Designing a small binder for a DUF3617 protein

This site poses a problem in mixed chemistry: flexible, oily methionines and other nonpolar side chains lie beside loops rich in polar groups. A binder has to cover the former while leaving the latter with hydrogen-bonding partners, whether its own or water. The target is a DUF3617 domain-containing protein from Rhizorhapis, and the binder is a 67-residue minibinder.

Target sequence: MKALIVTAASGVLLLSACGKGQDNGTPMSADDVAKKVQAVKLTPGQWETTVQILDVKMEGLPEGAPTGMMNNMIGTKTTVKSCISREQAEKPNADFLAAQKNANCSYSSFDMTGGLIKAAMTCKGKNQPGELKMNMTGKYGADSYEMNQETNMSGFQKGMSMAMKSKVTGRHIGNCPPGSEGAAAGGV

Starting binder: ENELERFLKAVFSGRLAKAEIYDEDGNLVHEFDTKKTPLGEVFFKIVQVYIRILASDTYTLKFYVEN

Predicted complex (target, then binder):
């Protein structure tokens, strides 16, 4: 399996993700999420993604732990370019559906209708303690997207957690450079 | 203490130098070096390690710490 393909901007993968249930706690199936994602159409070509770190919180640090690189992230902005092929734009959920059956992840909400983004995902450990919670809200169009993302990692060790808030924006900026199709899309 | 916990402790202590994820066939499918990764991306690279190892049992984690 060629898993290198899809890790474009971290937020883009979640736009293709499966969800569980509405806010009433009913799990959303992979097929239901796949249908909603198929309505999302991005323009193929070169995209520019900017990630701005708004906040980082860590709890339960070991004694004597340095401030660490995580605290230095707050306020940073990182811009990367990627290439979305016509195949990726037409089949945005193919790699996600293939990976879904190996993940212990579920969505309590997922909605991308009307150019809006709403997703709430929880992943739990299969053979070890811990969970990941990810919430995304925003908007998209054929040539742009903007979202706020909250990520929480906890439960992997008693009393320890890490959370981040970020703003992710993307803009279609033109055609891919020669020889970059496919490769740049996996390069984030 | 399992490998994911050791990895996260290296992250929390600021000692993580590099991480690698291999699939069940032994192919390298994710990697990053903390000194070669733009600071604004490091957290997302860590999350990619976390979710693969946490939510799946088909990946192998190998990581390196600074002396």
């Amino acid at each position: 399996m060629k898993a290198l393909i899809v890790t474009a901007a971290s937020g883009v993968l979640l736009l293709s993700a499966c969800g569980k249930g509405q806010d009433n706690g009913t799990p959303m199936s992979a097929d239901d999420v796949a249908k909603k994602v198929q309505a999302v159409k991005l323009t193929p070509g070169q995209w520019e993604t900017t990630v701005q770190i708004l906040d980082v919180k860590m709890e339960g640090l070991p004694e004597g732990a340095p401030t660490g690189m995580m605290n230095n992230m707050i306020g940073t902005k990182t811009t990367v370019k990627s290439c979305i092929s016509r195949e990726q734009a037409e089949k945005p959920n193919a790699d996600f559906l293939a990976a879904q059956k190996n993940a212990n992840c579920s969505y309590s909400s997922f909605d991308m209708t009307g150019g809006l983004i709403k997703a709430a995902m929880t992943c739990k450990g299969k053979n070890q303690p811990g969970e990941l919670k990810m919430n995304m809200t925003g908007k998209y169009g054929a040539d742009s997207y903007e979202m706020n993302q909250e990520t929480n990692m906890s439960g992997f060790q008693k009393g320890m957690s890490m959370a981040m808030k970020s703003k992710v924006t993307g803009r279609h900026i033109g055609n891919c450079p020669p020889g970059s199709e496919g490769a740049a899309a996996g390069g984030v | 203490e399992n490998e994911l916990e050791r990895f996260l402790k290296a992250v929390f202590s600021g000692r993580l130098a590099k991480a690698e994820i291999y699939d069940e066939d032994g192919n390298l499918v994710h990697e990053f070096d903390t000194k070669k990764t733009p600071l604004g991306e490091v957290f997302f690279k860590i999350v990619q390690v976390y979710i693969r190892i946490l939510a799946s049992d088909t990946y192998t984690l190998k990581f390196y710490v600074e002396n």

All structures and effects here come from computer prediction, and none is measured. Each mutant is made from and compared with the template, meaning the best design so far. Substitutions are always in the binder.

Binder Leu16 grazes target Met69, while Ala55 rests on target Ala103 and shares a backbone hydrogen bond with Asn104. What do L16V and A55K do together?

Result: The mutant ranks far lower, and the model cannot place it reliably. Lysine may be too long for the space by the target loop, although L16V could also be responsible.

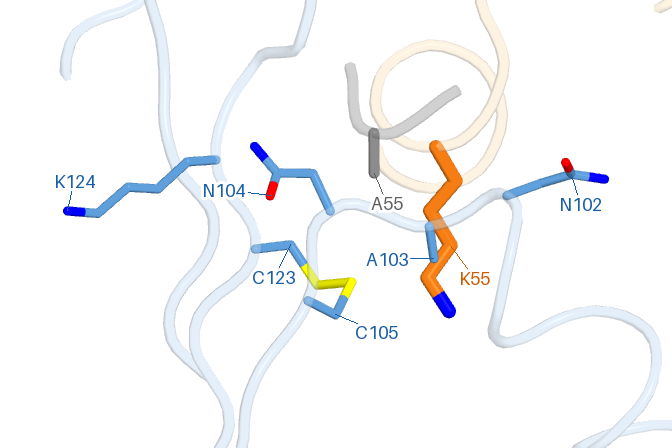
A55K is overlaid on the template's pose near target Ala103 and Asn104, with the old side chain gray, the new one orange and target residues blue. The close-ups each come from a single predicted structure, whose polar contacts are dashed; a bond that most other predictions lack is treated as absent in the text.

Binder Phe43 contacts target Met70, Met73, Thr151, Met162 and Met164, and Phe44 contacts target Val51 and Met164. How does F43L with F44P fare?

Result: Predicted affinity is higher, and this mutant becomes the template. The binder shifts, with Leu43 against target Ile53, Val56 and Met164, and Pro44 against Val51. Smaller nonpolar side chains may let the second helix settle better, but neither substitution can be credited alone.

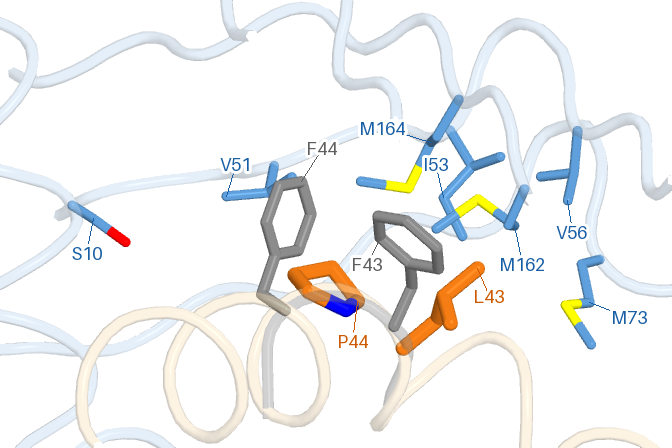
F43L and F44P are shown with target Val51, Ile53, Val56 and Met164.

Binder Asn2 brushes target Gln128 and Pro129, Leu4 lies on Gln128, and Phe12 sits among target Met58, Pro62, Met160 and Met162. What follows from N2I, L4F and F12Q?

Result: The combination is predicted to be very damaging and yields no dependable pose. A polar amide among methionines is a plausible cause, though the other substitutions may contribute.

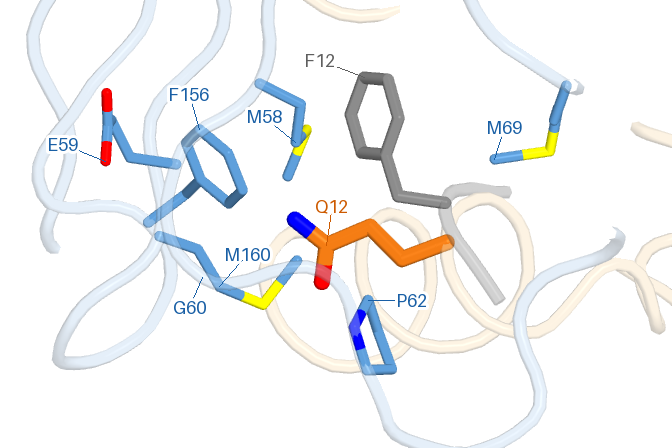
F12Q is overlaid on the template's pose near target Met58, Pro62 and Met160.

Binder His30, on a strand, only skims target Leu4 and Ile5. What is the effect of H30S?

Result: It scores above the template and replaces it. Ser30 makes no lasting contact with the target, so the contacts leave the gain unexplained.

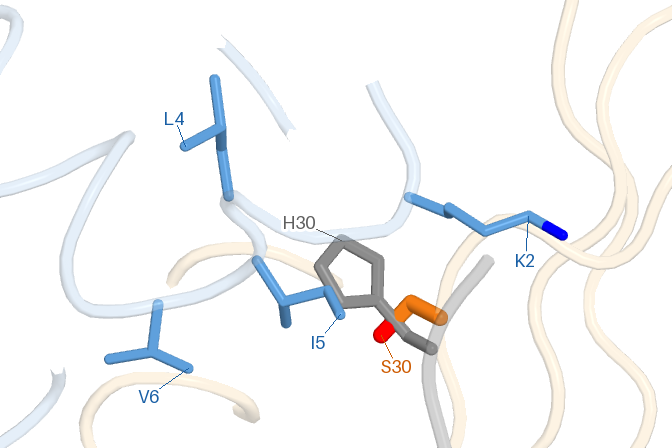
H30S is shown near target Leu4 and Ile5.

Binder Glu31 has no regular partner on the target. Where does E31D rank?

Result: It ranks far lower. Asp31 also stays off the target, while contacts elsewhere rearrange. Aspartate generally suits strands less well than glutamate, so the cause may lie in the binder's own fold.

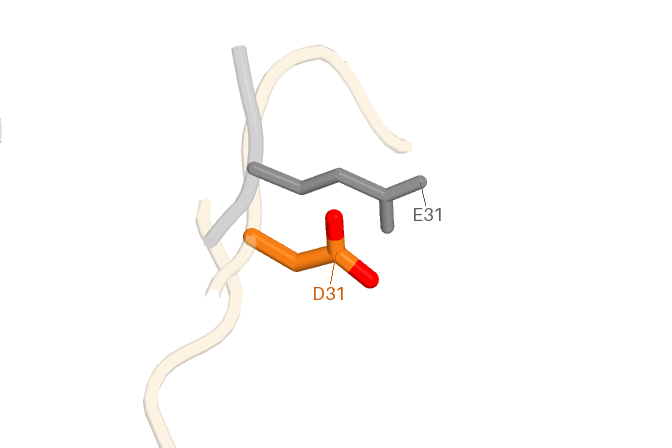
E31D is shown with no target residue close enough to draw.

Binder Phe12 now touches target Met58, Pro62, Met69, Met70 and Met162. What happens with F12V?

Result: This substitution is predicted to impair binding severely. Val12 reaches only target Met58 and Leu61, suggesting that a short, branched side chain cannot fill the space that the aromatic ring occupies.

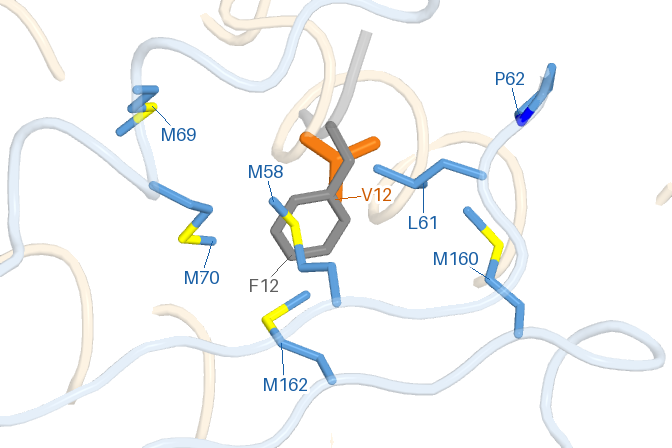
F12V is shown among target Met58, Leu61, Pro62 and Met162.

Binder Ser30 is clear of the target, and Gly40 lightly touches target Ile53, Met73, Thr76 and Thr78. Binder Tyr50 lies against target Glu131, Leu132, Met153 and Phe156 and hydrogen-bonds to the backbone of Glu131 and Ser154. How do S30F, G40S and Y50F perform together?

Result: The mutant scores far below the template. In a shifted pose, Phe30 makes no steady contact, Ser40 meets target Thr76, and Phe50 keeps only Met153 and Phe156. Losing the tyrosine hydroxyl removes its hydrogen bonds, which probably accounts for part of the drop.

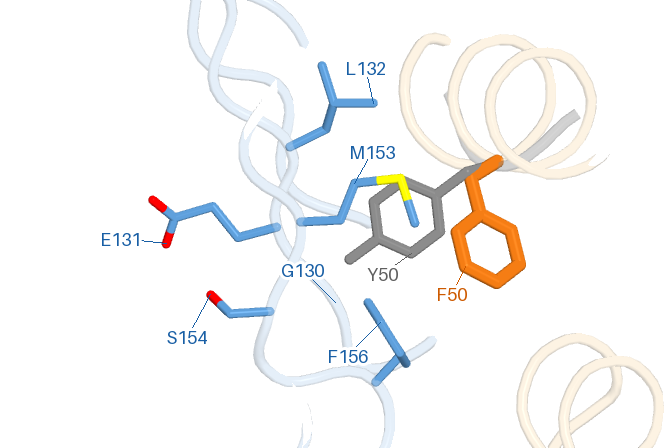
Y50F is shown with target Glu131, Met153, Ser154 and Phe156.

Binder Lys9 leans on target Gln157, and Ile51 on target Leu132. What comes of K9R with I51K?

Result: Predicted affinity is much lower, with no trustworthy pose. Placing a charge beside target Leu132 may be costly, since it must give up water, but K9R is not ruled out.

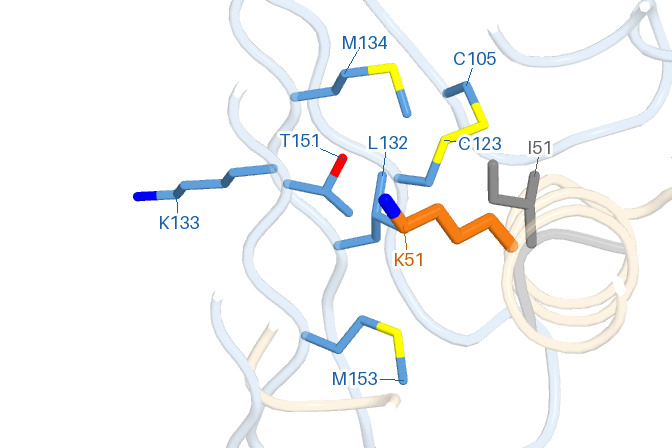
I51K is overlaid on the template's pose near target Cys123, Leu132 and Met134.

Binder Ile46 has no persistent target contact in this template. How does I46V compare?

Result: It ranks lower. Val46 makes no such contact either, though binder Phe12 and Leu39 change partners. The missing carbon might help pack the binder's helices, but the contacts give no direct explanation.

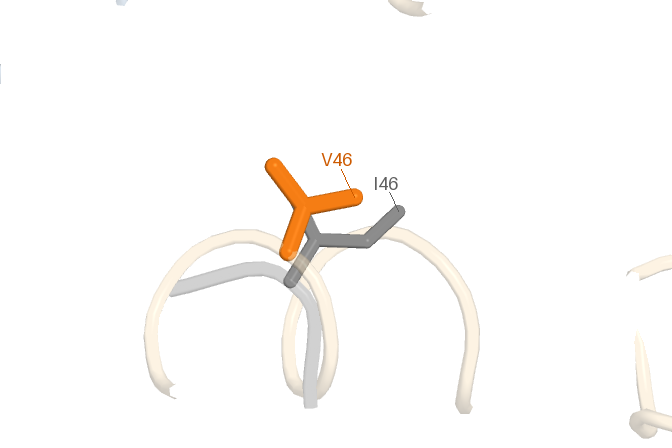
I46V is shown without any target residue in drawing range.

Binder Lys9 still meets target Gln157, and Phe12 the methionine-rich patch around target Met58 and Met162. What do K9H and F12I do?

Result: The pair is predicted to be strongly damaging. His9 touches target Pro62 and Met160, and Ile12 touches Met58, Leu61, Met160 and Met162. As with valine, a branched side chain seems a poor stand-in for the ring, although K9H clouds the comparison.

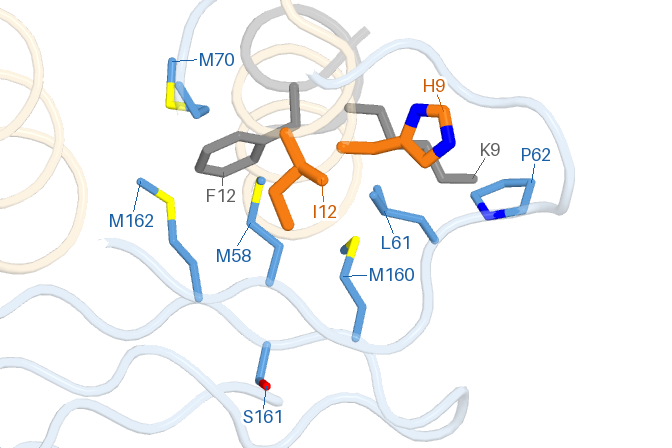
F12I and K9H are shown with target Met58, Leu61, Pro62 and Met160.

Binder Ser30 has no target partner, while Leu43 contacts target Ile53, Val56, Met73 and Met164. How does S30F with L43F rank?

Result: It falls far below the template. Phe30 grazes target Ala3 and Val188, and Phe43 keeps Met73 and Met164 but trades Ile53 and Val56 for Met153 and Met162. The ring may fit less well than leucine, yet S30F also appears in an earlier low-ranking mutant and could be the cause.

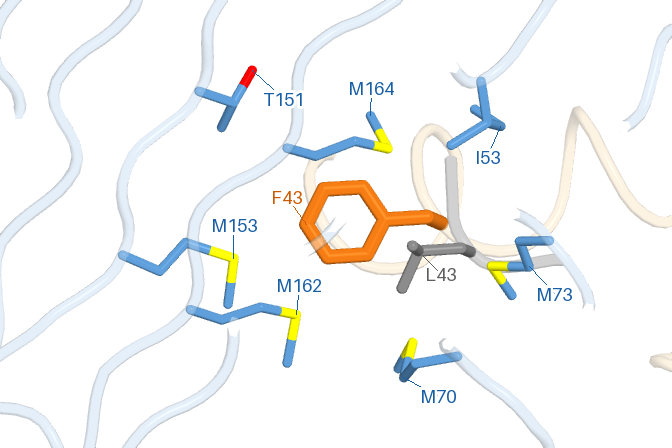
L43F is shown with target Ile53, Met73, Met153 and Met164.

Binder Glu41 touches target Thr76 and has a backbone hydrogen bond with Thr78, while Tyr50 bonds to the backbone of target Glu131 and Ser154. What is the outcome of E41D with Y50E?

Result: They are predicted to impair binding greatly, and no reliable complex emerges. Glutamate probably cannot replace the ring's packing and would bring negative charge near target Glu131. The share due to E41D is unknown.

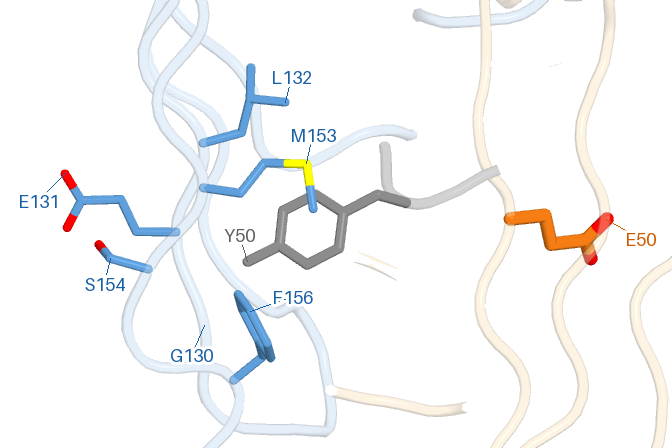
Y50E is overlaid on the template's pose near target Glu131, Leu132 and Ser154.

Binder Lys9 contacts target Gln157, Gln48 has no steady partner, and Asp57 lies against target Lys126. How do K9A, Q48M and D57N fare?

Result: The mutant ranks far lower and cannot be positioned with confidence. Shortening binder Lys9 or losing a negative charge near target Lys126 could matter, but the effects cannot be separated.

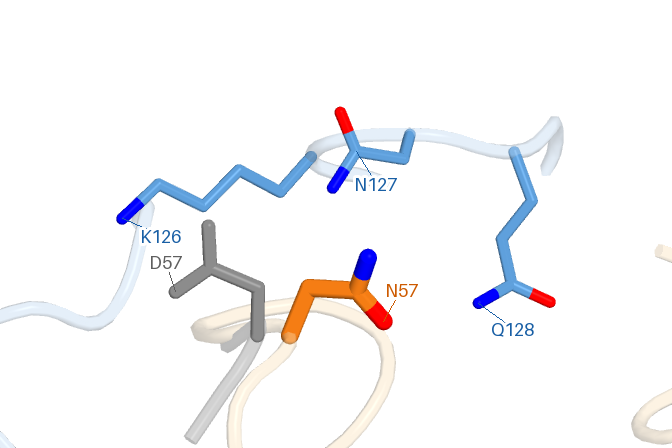
D57N is overlaid on the template's pose beside target Lys126, Asn127 and Gln128.

Binder Glu5 just reaches target Phe156 and Gln157, Leu8 rests on target Met153 and Phe156, and Ile51 on target Leu132. What do E5Q, L8M and I51Q do together?

Result: They are predicted to be advantageous, and the mutant becomes the template. Gln5 lies against target Pro129 and Phe156 and hydrogen-bonds to the Phe156 backbone and to Gln157. Met8 keeps target Phe156, and Gln51 keeps Leu132. The new hydrogen bonds may explain the gain, since an amide can donate where a carboxylate cannot, but no substitution is tested alone. Position 51 evidently can accommodate a neutral polar group.

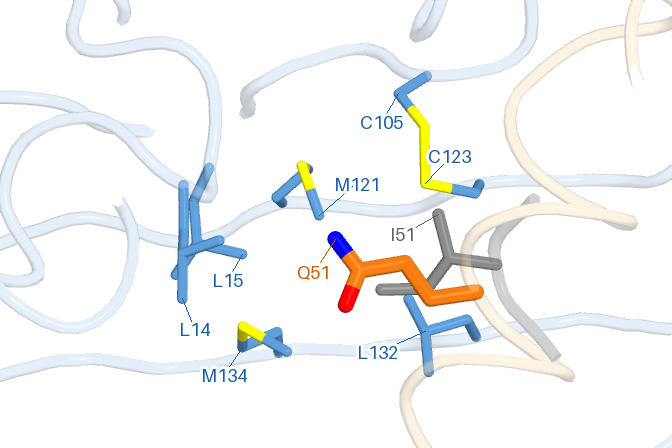
I51Q is shown with target Cys123, Leu132 and Met134.

Binder Ile21, on the first strand, makes no sustained target contact. What is the effect of I21V?

Result: It is predicted to be tolerated, ranking about level, and the template stays. Val21 also lies off the interface, and valine generally suits strands well.

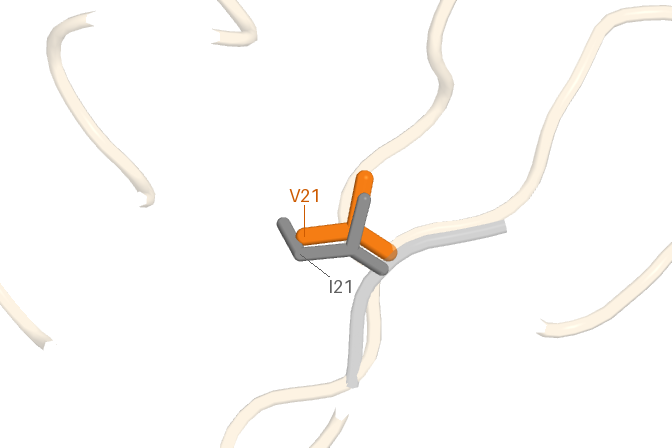
I21V is shown with no target residue nearby.

Binder Arg52 has no consistent partner on the target. How does R52D compare?

Result: Predicted affinity is about the same, so the template is kept. Asp52 has no partner either, which may be why reversing the charge matters little. Binder Asp57 gains contacts with target Asn104 and Lys126, while Leu54 loses Cys123, Lys124 and Gly125.

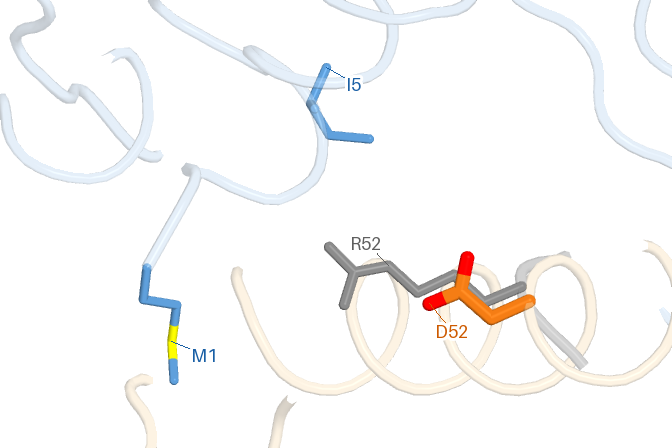
R52D is shown with target Met1 and Ile5.

Binder Glu41 now rests on target Thr78, and Arg52 remains free of the target. What happens with E41L and R52N?

Result: The mutant scores about even with the template and is not carried forward. Leu41 touches target Val51 as well as Thr78, and Asn52 makes no steady contact. The added nonpolar contact brings no evident net gain.

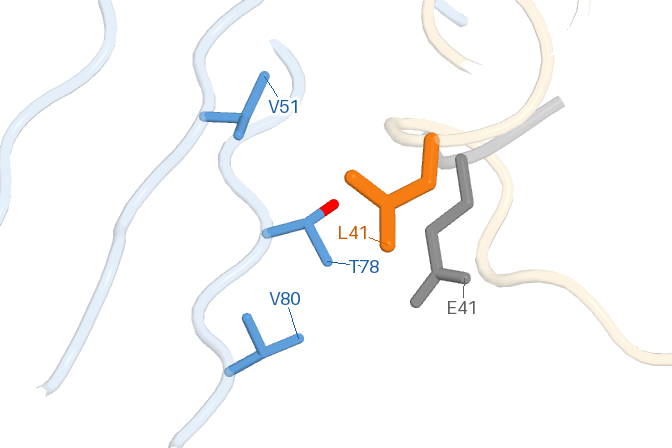
E41L is shown with target Val51, Thr78 and Val80.

The best design carries E5Q, L8M, H30S, F43L, F44P and I51Q. It ranks far higher than the start, and its interface is predicted with confidence.

Final binder: ENELQRFMKAVFSGRLAKAEIYDEDGNLVSEFDTKKTPLGEVLPKIVQVYQRILASDTYTLKFYVEN

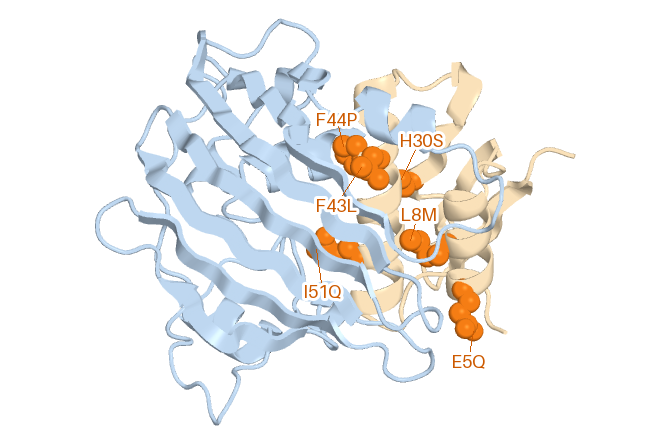
The final complex shows the target in pale blue and the binder in pale orange, with side chains that differ from the start as orange spheres.

The predictions favor a binder whose two helices cover the target's nonpolar surface and hydrogen-bond to its edges. On the first helix, they favor Phe12 against target Met58, Leu61, Phe156, Met160 and Met162, with Gln5, Met8 and Lys9 along target Phe156 and Gln157. On the second, they favor the compact nonpolar pair Leu43 and Pro44 near target Ile53, Val56 and Met164, and Tyr50, whose ring packs while its hydroxyl reaches the target backbone. Neutral Gln51 sits by target Leu132, and binder Ile53, Leu54 and Ala55 form backbone hydrogen bonds with the target loops bearing Gln128 and Asn104.

The clearest things to avoid are valine at binder position 12 and the shortening of Glu31 or Ile46, even though those two lie off the final interface. Evidence from combined substitutions also argues against other replacements of Phe12, changes to Lys9 or Tyr50, lysine at 51 or 55, and phenylalanine at 30 or 43. Binder positions 21, 41 and 52 appear more forgiving.